# Tuning a nanobody against a fly acylphosphatase

A glutamate on one strand of this acylphosphatase, from Drosophilinae flies, makes an unusual docking point: a run of consecutive residues in our starting nanobody hydrogen-bonds to it through the backbone. All the structures and binding effects described here come from computational prediction, not laboratory measurement.

Target sequence: MATVHSCEFEVFGKVQGVYFRRHAEMKAKTLGLRGWCMNTADGTVKGYIEGPRTELNLMKEWLRTTGSPASNIVKAEFSEDQEKREYGFKNFHIRPDEPKAKNRRPPNKQNRFGKYESNP

Starting nanobody: EVQLVESGGGVVQPGRSLRLSCAASGFAFEYYRMHWVRQAPGKGLEWIGNIWVGGGTNYNPSLKSLVTISRDDSTNTLYLQMNSLRAEDTAIYYCARLRRGSGDPGNPSFYWGKGTLVTVSS

Predicted starting complex, target first:
């Protein structure tokens, strides 16, 4: 019995206001993948994809290298793949945009954490 | 304001398990990828892993068999389960959230918790 594979993603770059989510929706549906995507408050597109291993990997490559015609992808990040017995979604759809974040900046430990992260 | 408060640390014997919690407030927790990091005495920061919005995870390969990260969006709480603890797991444990949009994509910044001390001692 075929297993369902899934991962989450976030795509960085010029990816909002360029029809990225619509092209991602079309690509995912063409590949028979399910899940969702949305704009974040910070200018990225995030989402979730699930389906057969081969098609999942094709979608990941599209998210990493291609995107919509007007987009400019800087990078794409993915969670580790998960195997599942059944789908969690019936289709692929675009979710409403993430609420805008506050502009205030609390203290951070950027240099200490980022310097030691083993898998950026 | 973004706040992260770790709890559940303390003194435990080697071989025992421990679950740490991180209470989040001041942001829509359900929209953010969250991280766990630790710092042993006299050592640098060591990344433990993260958890994505939908529950996907990435782990430091050296710790993968020993730890599990989970989240409960209904209570805005992040968890770290640690098993088979050893003296070398003694550290201050922090949760962290990426501060997106802080400028340089190649040099990300984070909001940090206060930390909770775990001491593994016989």
């Amino acid at each position: 019995m075929a297993t369902v594979h899934s991962c989450e993603f976030e795509v960085f770059g010029k990816v909002q206001g360029v029809y990225f989510r619509r092209h991602a929706e079309m690509k995912a549906k063409t590949l028979g993948l399910r899940g969702w995507c949305m704009n974040t408050a910070d200018g990225t597109v995030k989402g979730y994809i699930e389906g057969p291993r081969t098609e999942l990997n094709l979608m990941k490559e599209w998210l990493r290298t291609t995107g919509s015609p007007a987009s400019n992808i800087v990078k794409a990040e993915f969670s580790e793949d998960q195997e599942k017995r059944e789908y969690g979604f019936k289709n692929f759809h675009i979710r409403p945009d993430e609420p805008k974040a506050k502009n205030r900046r609390p203290p951070n430990k950027q240099n200490r954490f980022g310097k030691y992260e083993s898998n950026p | 304001e973004v706040q992260l408060v770790e709890s559940g640390g303390g003194v435990v014997q080697p071989g025992r398990s421990l679950r740490l919690s991180c209470a989040a407030s001041g942001f829509a927790f359900e929209y953010y990828r969250m991280h766990w990091v630790r710092q042993a005495p006299g050592k640098g920061l060591e990344w433990i892993g993260n958890i994505w919005v939908g529950g996907g995870t990435n782990y430091n390969p050296s710790l993968k068999s020993l730890v599990t990260i989970s989240r409960d969006d209904s209570t805005n709480t992040l968890y770290l389960q640690m098993n088979s603890l050893r003296a070398e797991d003694t550290a201050i444990y922090y949760c962290a959230r990426l501060r997106r949009g802080s400028g340089d994509p190649g040099n990300p910044s984070f909001y940090w918790g206060k930390g909770t001390l775990v001491t593994v001692s016989s």

Numbering runs sequentially along each chain, without an antibody scheme. The glutamate is target Glu8, and it meets binder residues 53 to 56 in CDR2, the second binding loop. Every mutation below is in the binder, and each variant is built on and compared with the best design so far, the incumbent.

## 1. Arg33 to Gln and Val53 to Leu

The predicted effect of Arg33 to Gln with Val53 to Leu is a large improvement in binding. In CDR1, Arg33 forms salt bridges with target Glu10 and Glu77, whereas glutamine only grazes target Glu10 and Lys46. In CDR2, Leu53 keeps valine's backbone hydrogen bond to target Glu8 and adds packing against Lys46.

The pose shifts, costing binder Tyr31 its backbone bond to target Lys46, and binder Arg100 its contacts with target Glu10 and Thr40. Better packing or less positive charge near the lysine may outweigh those losses, but neither mutation can be credited alone. Both carry forward.

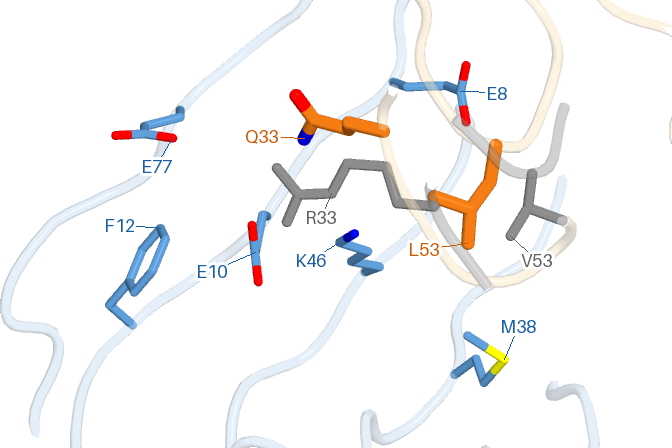
Arg33 to Gln and Val53 to Leu near target Glu8, Glu10, Lys46 and Glu77, with old side chains gray, new ones orange and target residues blue. Dashes in these pictures mark polar contacts in a single prediction; some don't hold up in repeat predictions, and the text doesn't count them.

## 2. Arg100 to Leu

Modelling Arg100 to Leu suggests much poorer binding. This CDR3 arginine packs against target Asp42 and forms salt bridges with Asp42 and Glu98, though it also lies near the target's positive Lys46. With leucine, the nanobody cannot be placed reliably. A hydrophobic side chain may suit this largely acidic patch poorly, and the incumbent stays.

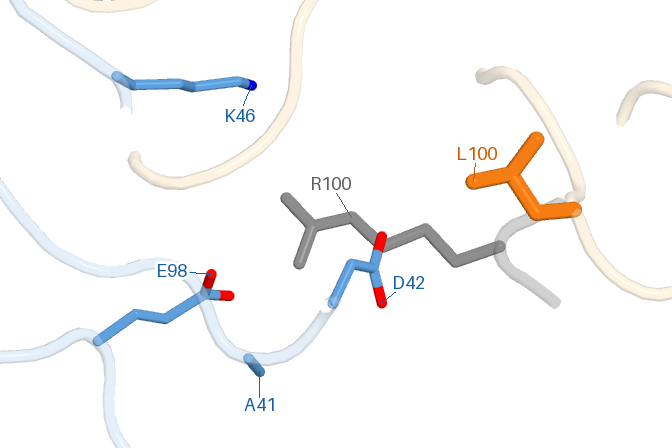
Arg100 to Leu, overlaid on the incumbent's pose, beside target Asp42, Lys46 and Glu98.

## 3. Gly54 to Leu

Under Gly54 to Leu, predicted binding is better. Glycine offers only a backbone hydrogen bond to target Glu8. Leucine keeps it and nestles against target Glu8, Trp36, Tyr48 and Phe89, and covering that aromatic surface probably explains the gain.

As the pose adjusts, binder Tyr31 regains its bond to target Lys46, and binder Gln33 hydrogen-bonds to target Glu10. Binder Arg100 trades its salt bridges with target Asp42 and Glu98 for one with Glu10. This variant becomes the incumbent.

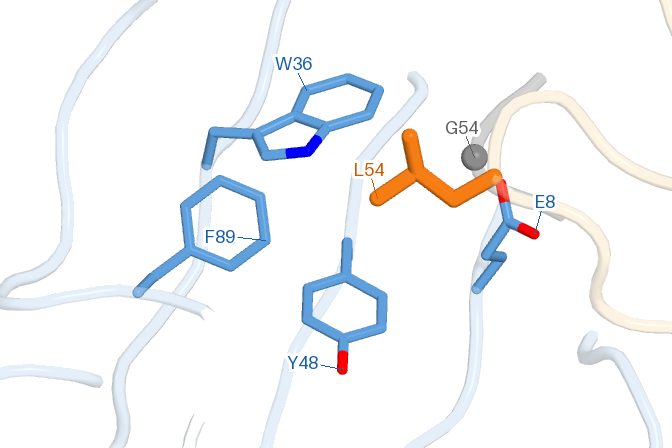
Gly54 to Leu among target Glu8, Trp36, Tyr48 and Phe89.

## 4. Trp52 to Gln

Judged against the incumbent, Trp52 to Gln brings a large reduction in predicted binding. This CDR2 tryptophan lies across target Glu8, Phe9 and Glu10 and the neighbouring Glu77, Phe78 and Ser79. The glutamine variant yields no dependable pose, plausibly because a slim, flexible side chain cannot replace a broad, flat ring system.

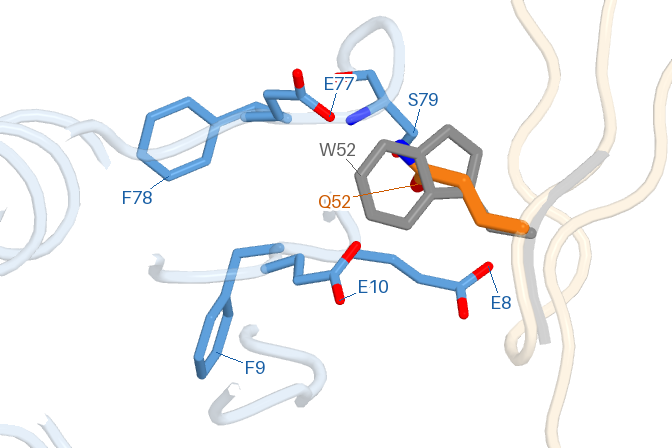
Trp52 to Gln, overlaid on the incumbent's pose, against target Glu8 to Glu10 and Glu77 to Ser79.

## 5. Trp52 to Asp

The prediction for Trp52 to Asp points to far weaker binding. No convincing complex emerges. Aspartate is much too small to cover tryptophan's footprint, and it would also put a negative charge among target Glu8, Glu10 and Glu77.

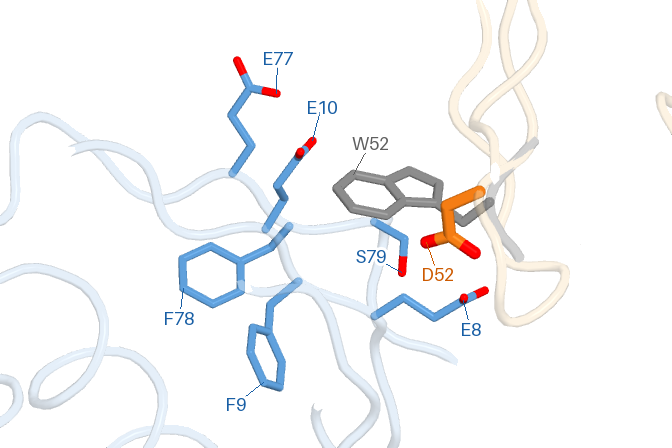
Trp52 to Asp, overlaid on the incumbent's pose, near target Glu8, Glu10 and Glu77.

## 6. Trp52 to Tyr and Asn58 to Ser

With Trp52 to Tyr and Asn58 to Ser together, computed binding is far worse. In the incumbent, Trp52 spans the target's strands, while its CDR2 neighbour Asn58 hydrogen-bonds to the backbone of target Phe78 and rests against Ser79. Both replacements are smaller and might fall short of those partners. The variant's placement is uncertain, however, and this pair cannot tell us which mutation is responsible.

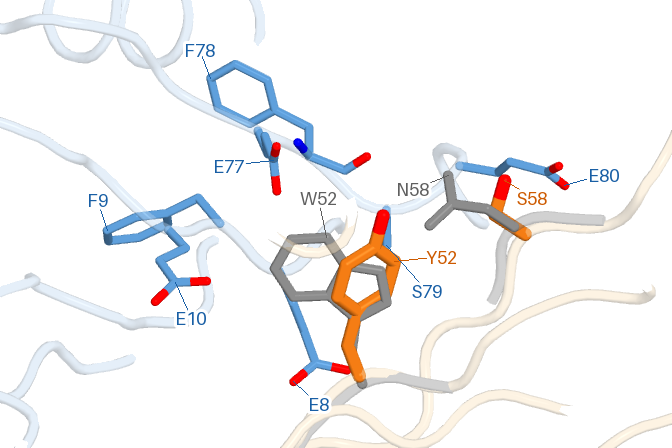
Trp52 to Tyr and Asn58 to Ser, overlaid on the incumbent's pose, near target Glu8, Phe78 and Ser79.

## 7. Trp52 to His

The expected effect of Trp52 to His is a steep drop in binding. Histidine retains a flat ring and a ring nitrogen, yet the nanobody finds no settled position. Its small ring probably covers too little of the surface between target Phe9 and Phe78.

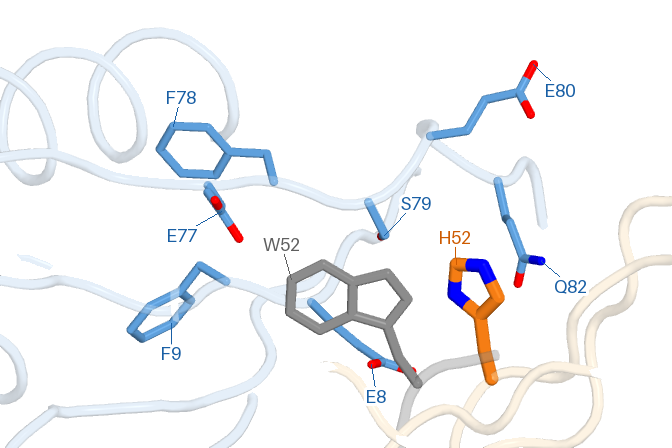
Trp52 to His beside target Glu8, Phe9 and Glu77 to Glu80.

## 8. Tyr31 to Val

Modelling Tyr31 to Val suggests much weaker binding. From CDR1, tyrosine packs against target Met38, Glu98 and Pro99, while its backbone bonds to target Lys46. Valine could in principle keep the backbone bond, so lost side-chain reach is the likelier cause, although there is no trustworthy pose to check.

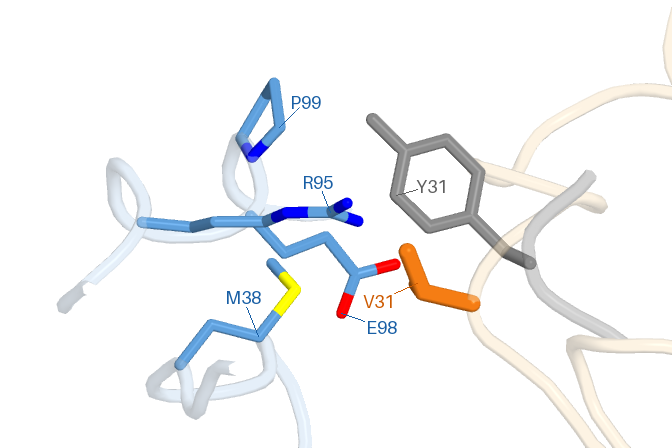
Tyr31 to Val near target Met38, Arg95, Glu98 and Pro99.

## 9. Trp52 to Tyr

Under Trp52 to Tyr alone, predicted binding is far worse. Tryptophan's packing across the target's strands again gives way to an uncertain pose. Binder Asn58 is intact this time, so tyrosine is enough to cause a loss like that in variant 6. Being aromatic is apparently insufficient without the size and shape of tryptophan's fused rings.

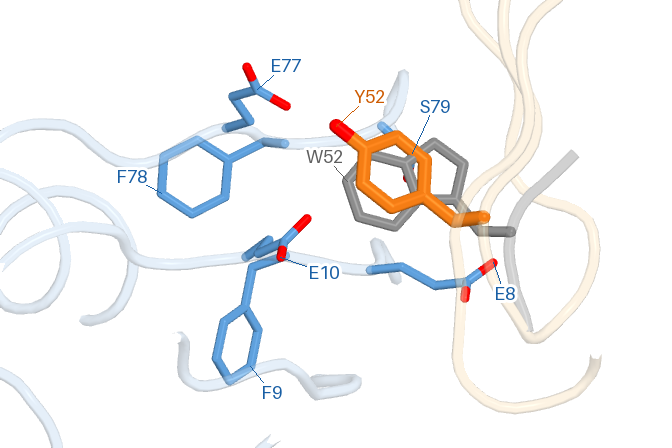
Trp52 to Tyr against target Glu8 to Glu10 and Glu77 to Ser79.

## 10. Trp52 to Glu and Arg100 to Met

The computed effect of Trp52 to Glu with Arg100 to Met is a large reduction in binding. Glutamate swaps the broad ring for a negative charge facing an acidic surface. Methionine removes an arginine that pairs with target Glu10 and touches Phe12 and Asp42. No reliable complex results, and either mutation could be to blame.

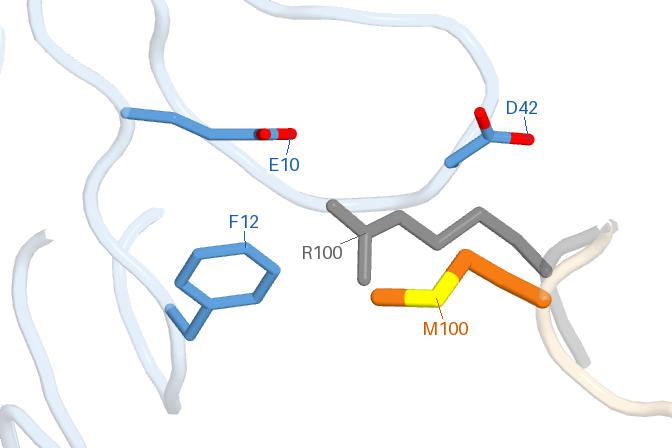
Arg100 to Met, overlaid on the incumbent's pose, near target Glu10, Phe12 and Asp42.

## 11. Thr57 to Pro and Tyr59 to Met

The prediction for Thr57 to Pro with Tyr59 to Met indicates far poorer binding. Both original CDR2 residues make backbone hydrogen bonds with target Glu80, and Thr57 pairs main chain to main chain. Proline lacks an amide hydrogen and restricts backbone shape, so it could disrupt that pairing. With simultaneous mutations and no clear pose, this remains an inference.

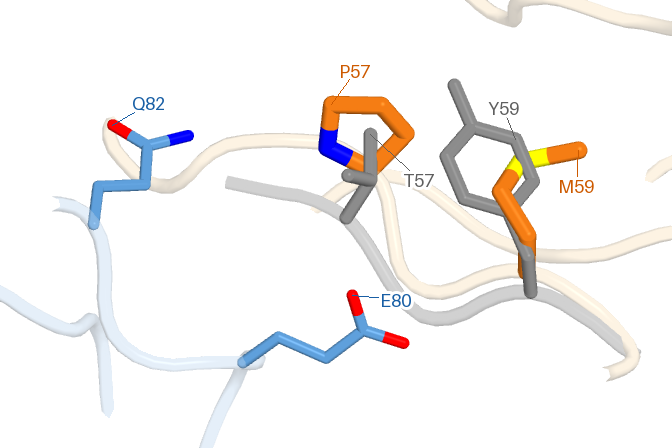
Thr57 to Pro and Tyr59 to Met, overlaid on the incumbent's pose, beside target Glu80 and Gln82.

## 12. Leu53 to Arg

Under Leu53 to Arg, binding is expected to be much worse. Leucine bonds through its backbone to target Glu8 and leans on target Lys46. The arginine variant cannot be positioned with confidence, perhaps because it brings a positive charge up against that lysine.

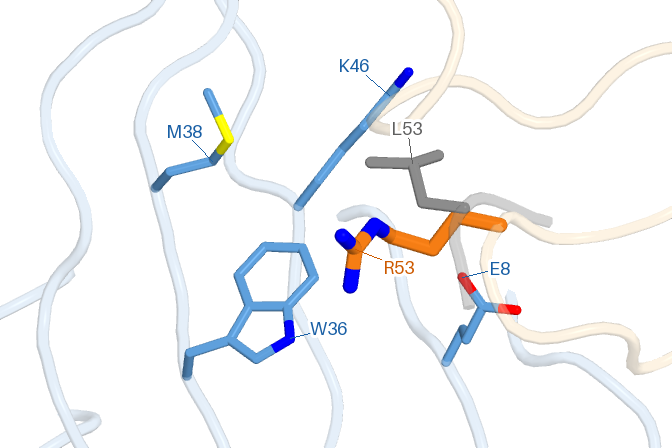
Leu53 to Arg near target Glu8, Trp36, Met38 and Lys46.

## 13. Leu54 to Asp and Gly56 to Tyr

Against the incumbent, Leu54 to Asp with Gly56 to Tyr sharply reduces predicted binding. Both positions hold target Glu8 through the backbone, and Leu54 also covers the target's aromatic patch. Aspartate could repel Glu8 and forfeit that packing, while tyrosine could distort a turn that suits glycine. The pose is unresolved, and the effects cannot be separated.

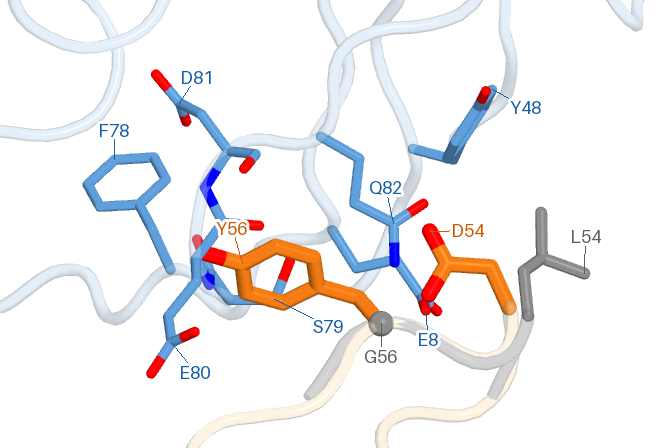
Leu54 to Asp and Gly56 to Tyr, overlaid on the incumbent's pose, near target Glu8, Tyr48 and Glu80.

## 14. Arg100 to Gly

Modelling Arg100 to Gly suggests far poorer binding. Arginine's salt bridge with target Glu10 and its packing against Phe12 and Asp42 give way to just a backbone hydrogen bond with Asp42. The nanobody also shifts, so binder Asn58 loses its packing with target Ser79, and binder Tyr59 its bond to target Glu80. A CDR3 mutation thus appears to loosen CDR2 as well.

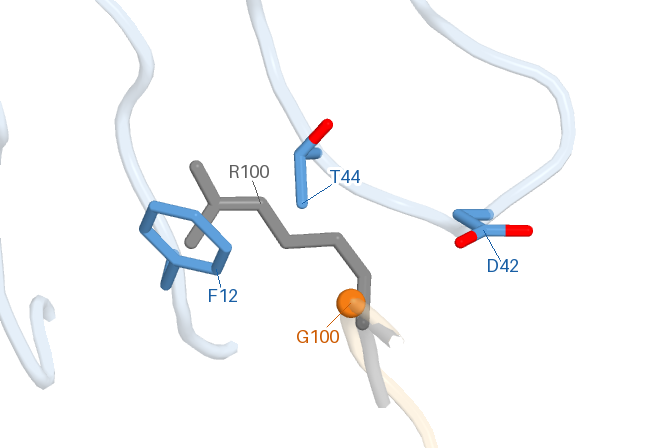
Arg100 to Gly, with the incumbent overlaid on the new pose, near target Phe12, Asp42 and Thr44.

## 15. Tyr32 to Phe

Under Tyr32 to Phe, predicted binding is better. This CDR1 tyrosine only brushes target Asp42, Lys46 and Glu98, and phenylalanine, lacking the hydroxyl, keeps light contact with Lys46 and Glu98. The pose moves, and binder Arg100 loses its salt bridge to target Glu10. These contacts do not explain the gain, but the variant becomes the incumbent.

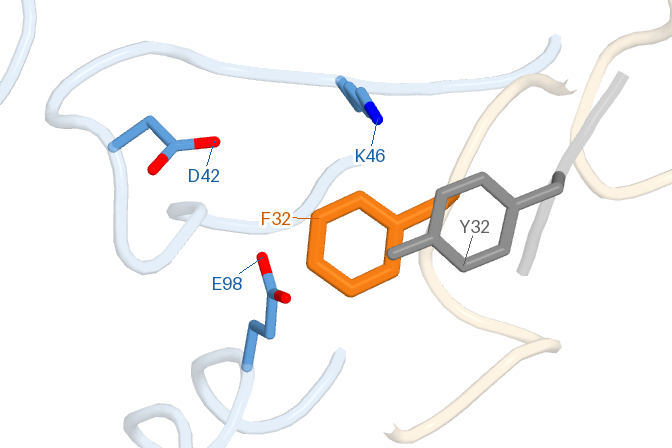
Tyr32 to Phe beside target Asp42, Lys46 and Glu98.

## 16. Arg100 to Tyr

The modelled effect of Arg100 to Tyr is a large loss of binding. Arginine now merely rests against target Asp42, yet tyrosine leaves the complex without a credible pose. No particular salt bridge can account for this, though a general attraction between arginine and the acidic surroundings might.

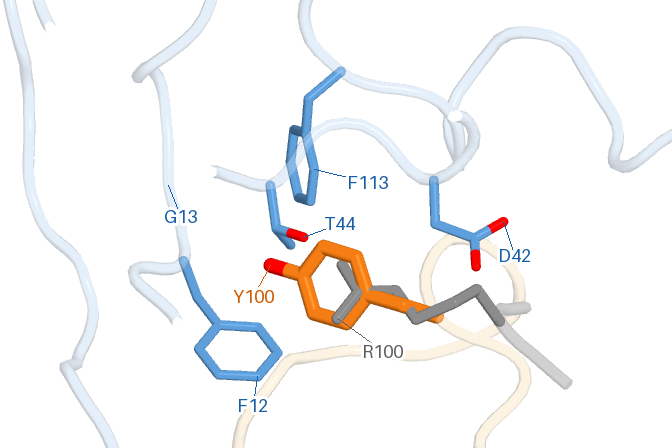
Arg100 to Tyr near target Phe12, Gly13, Asp42, Thr44 and Phe113.

## What this target wants from a binder

The best design is variant 15, which carries Tyr32 to Phe, Arg33 to Gln, Val53 to Leu and Gly54 to Leu. It is predicted to bind far better than the start, with a confidently modelled interface.

Final nanobody: EVQLVESGGGVVQPGRSLRLSCAASGFAFEYFQMHWVRQAPGKGLEWIGNIWLLGGTNYNPSLKSLVTISRDDSTNTLYLQMNSLRAEDTAIYYCARLRRGSGDPGNPSFYWGKGTLVTVSS

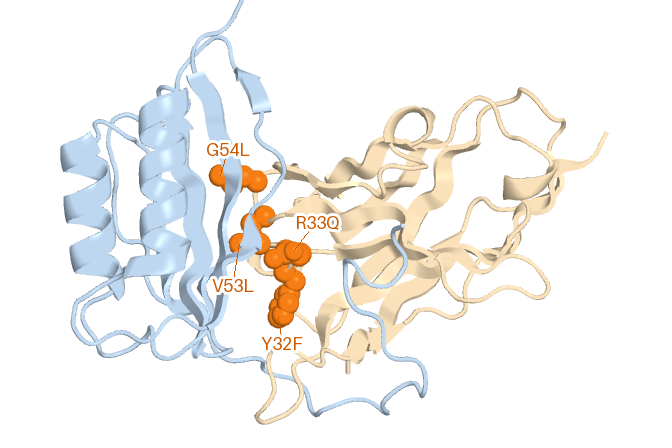
The whole final complex, with the target pale blue, the binder pale orange and side chains that differ from the start as orange spheres.

The predictions favor an interface centred on CDR2. Binder Trp52 spans the target's strands, and no replacement tried comes close. Leucine suits binder position 53, against target Lys46, and position 54, against target Trp36, Tyr48 and Phe89. The backbone of binder residues 53 to 56 holds target Glu8, while binder Thr57, Asn58, Tyr59 and Lys64 secure the target stretch from Phe78 to Glu80.

In the binder's other loops, the predictions favor tyrosine at 31 for packing, phenylalanine at 32, and arginine at 100 beside target Asp42. Glutamine at 33 hydrogen-bonds to target Glu10, though it and Leu53 are only ever introduced together.

They argue against shrinking binder Trp52 or Tyr31, putting arginine at 53, or making position 100 neutral. On the weaker evidence of paired mutations, they also discourage an acid at 54, bulk at 56 and proline at 57.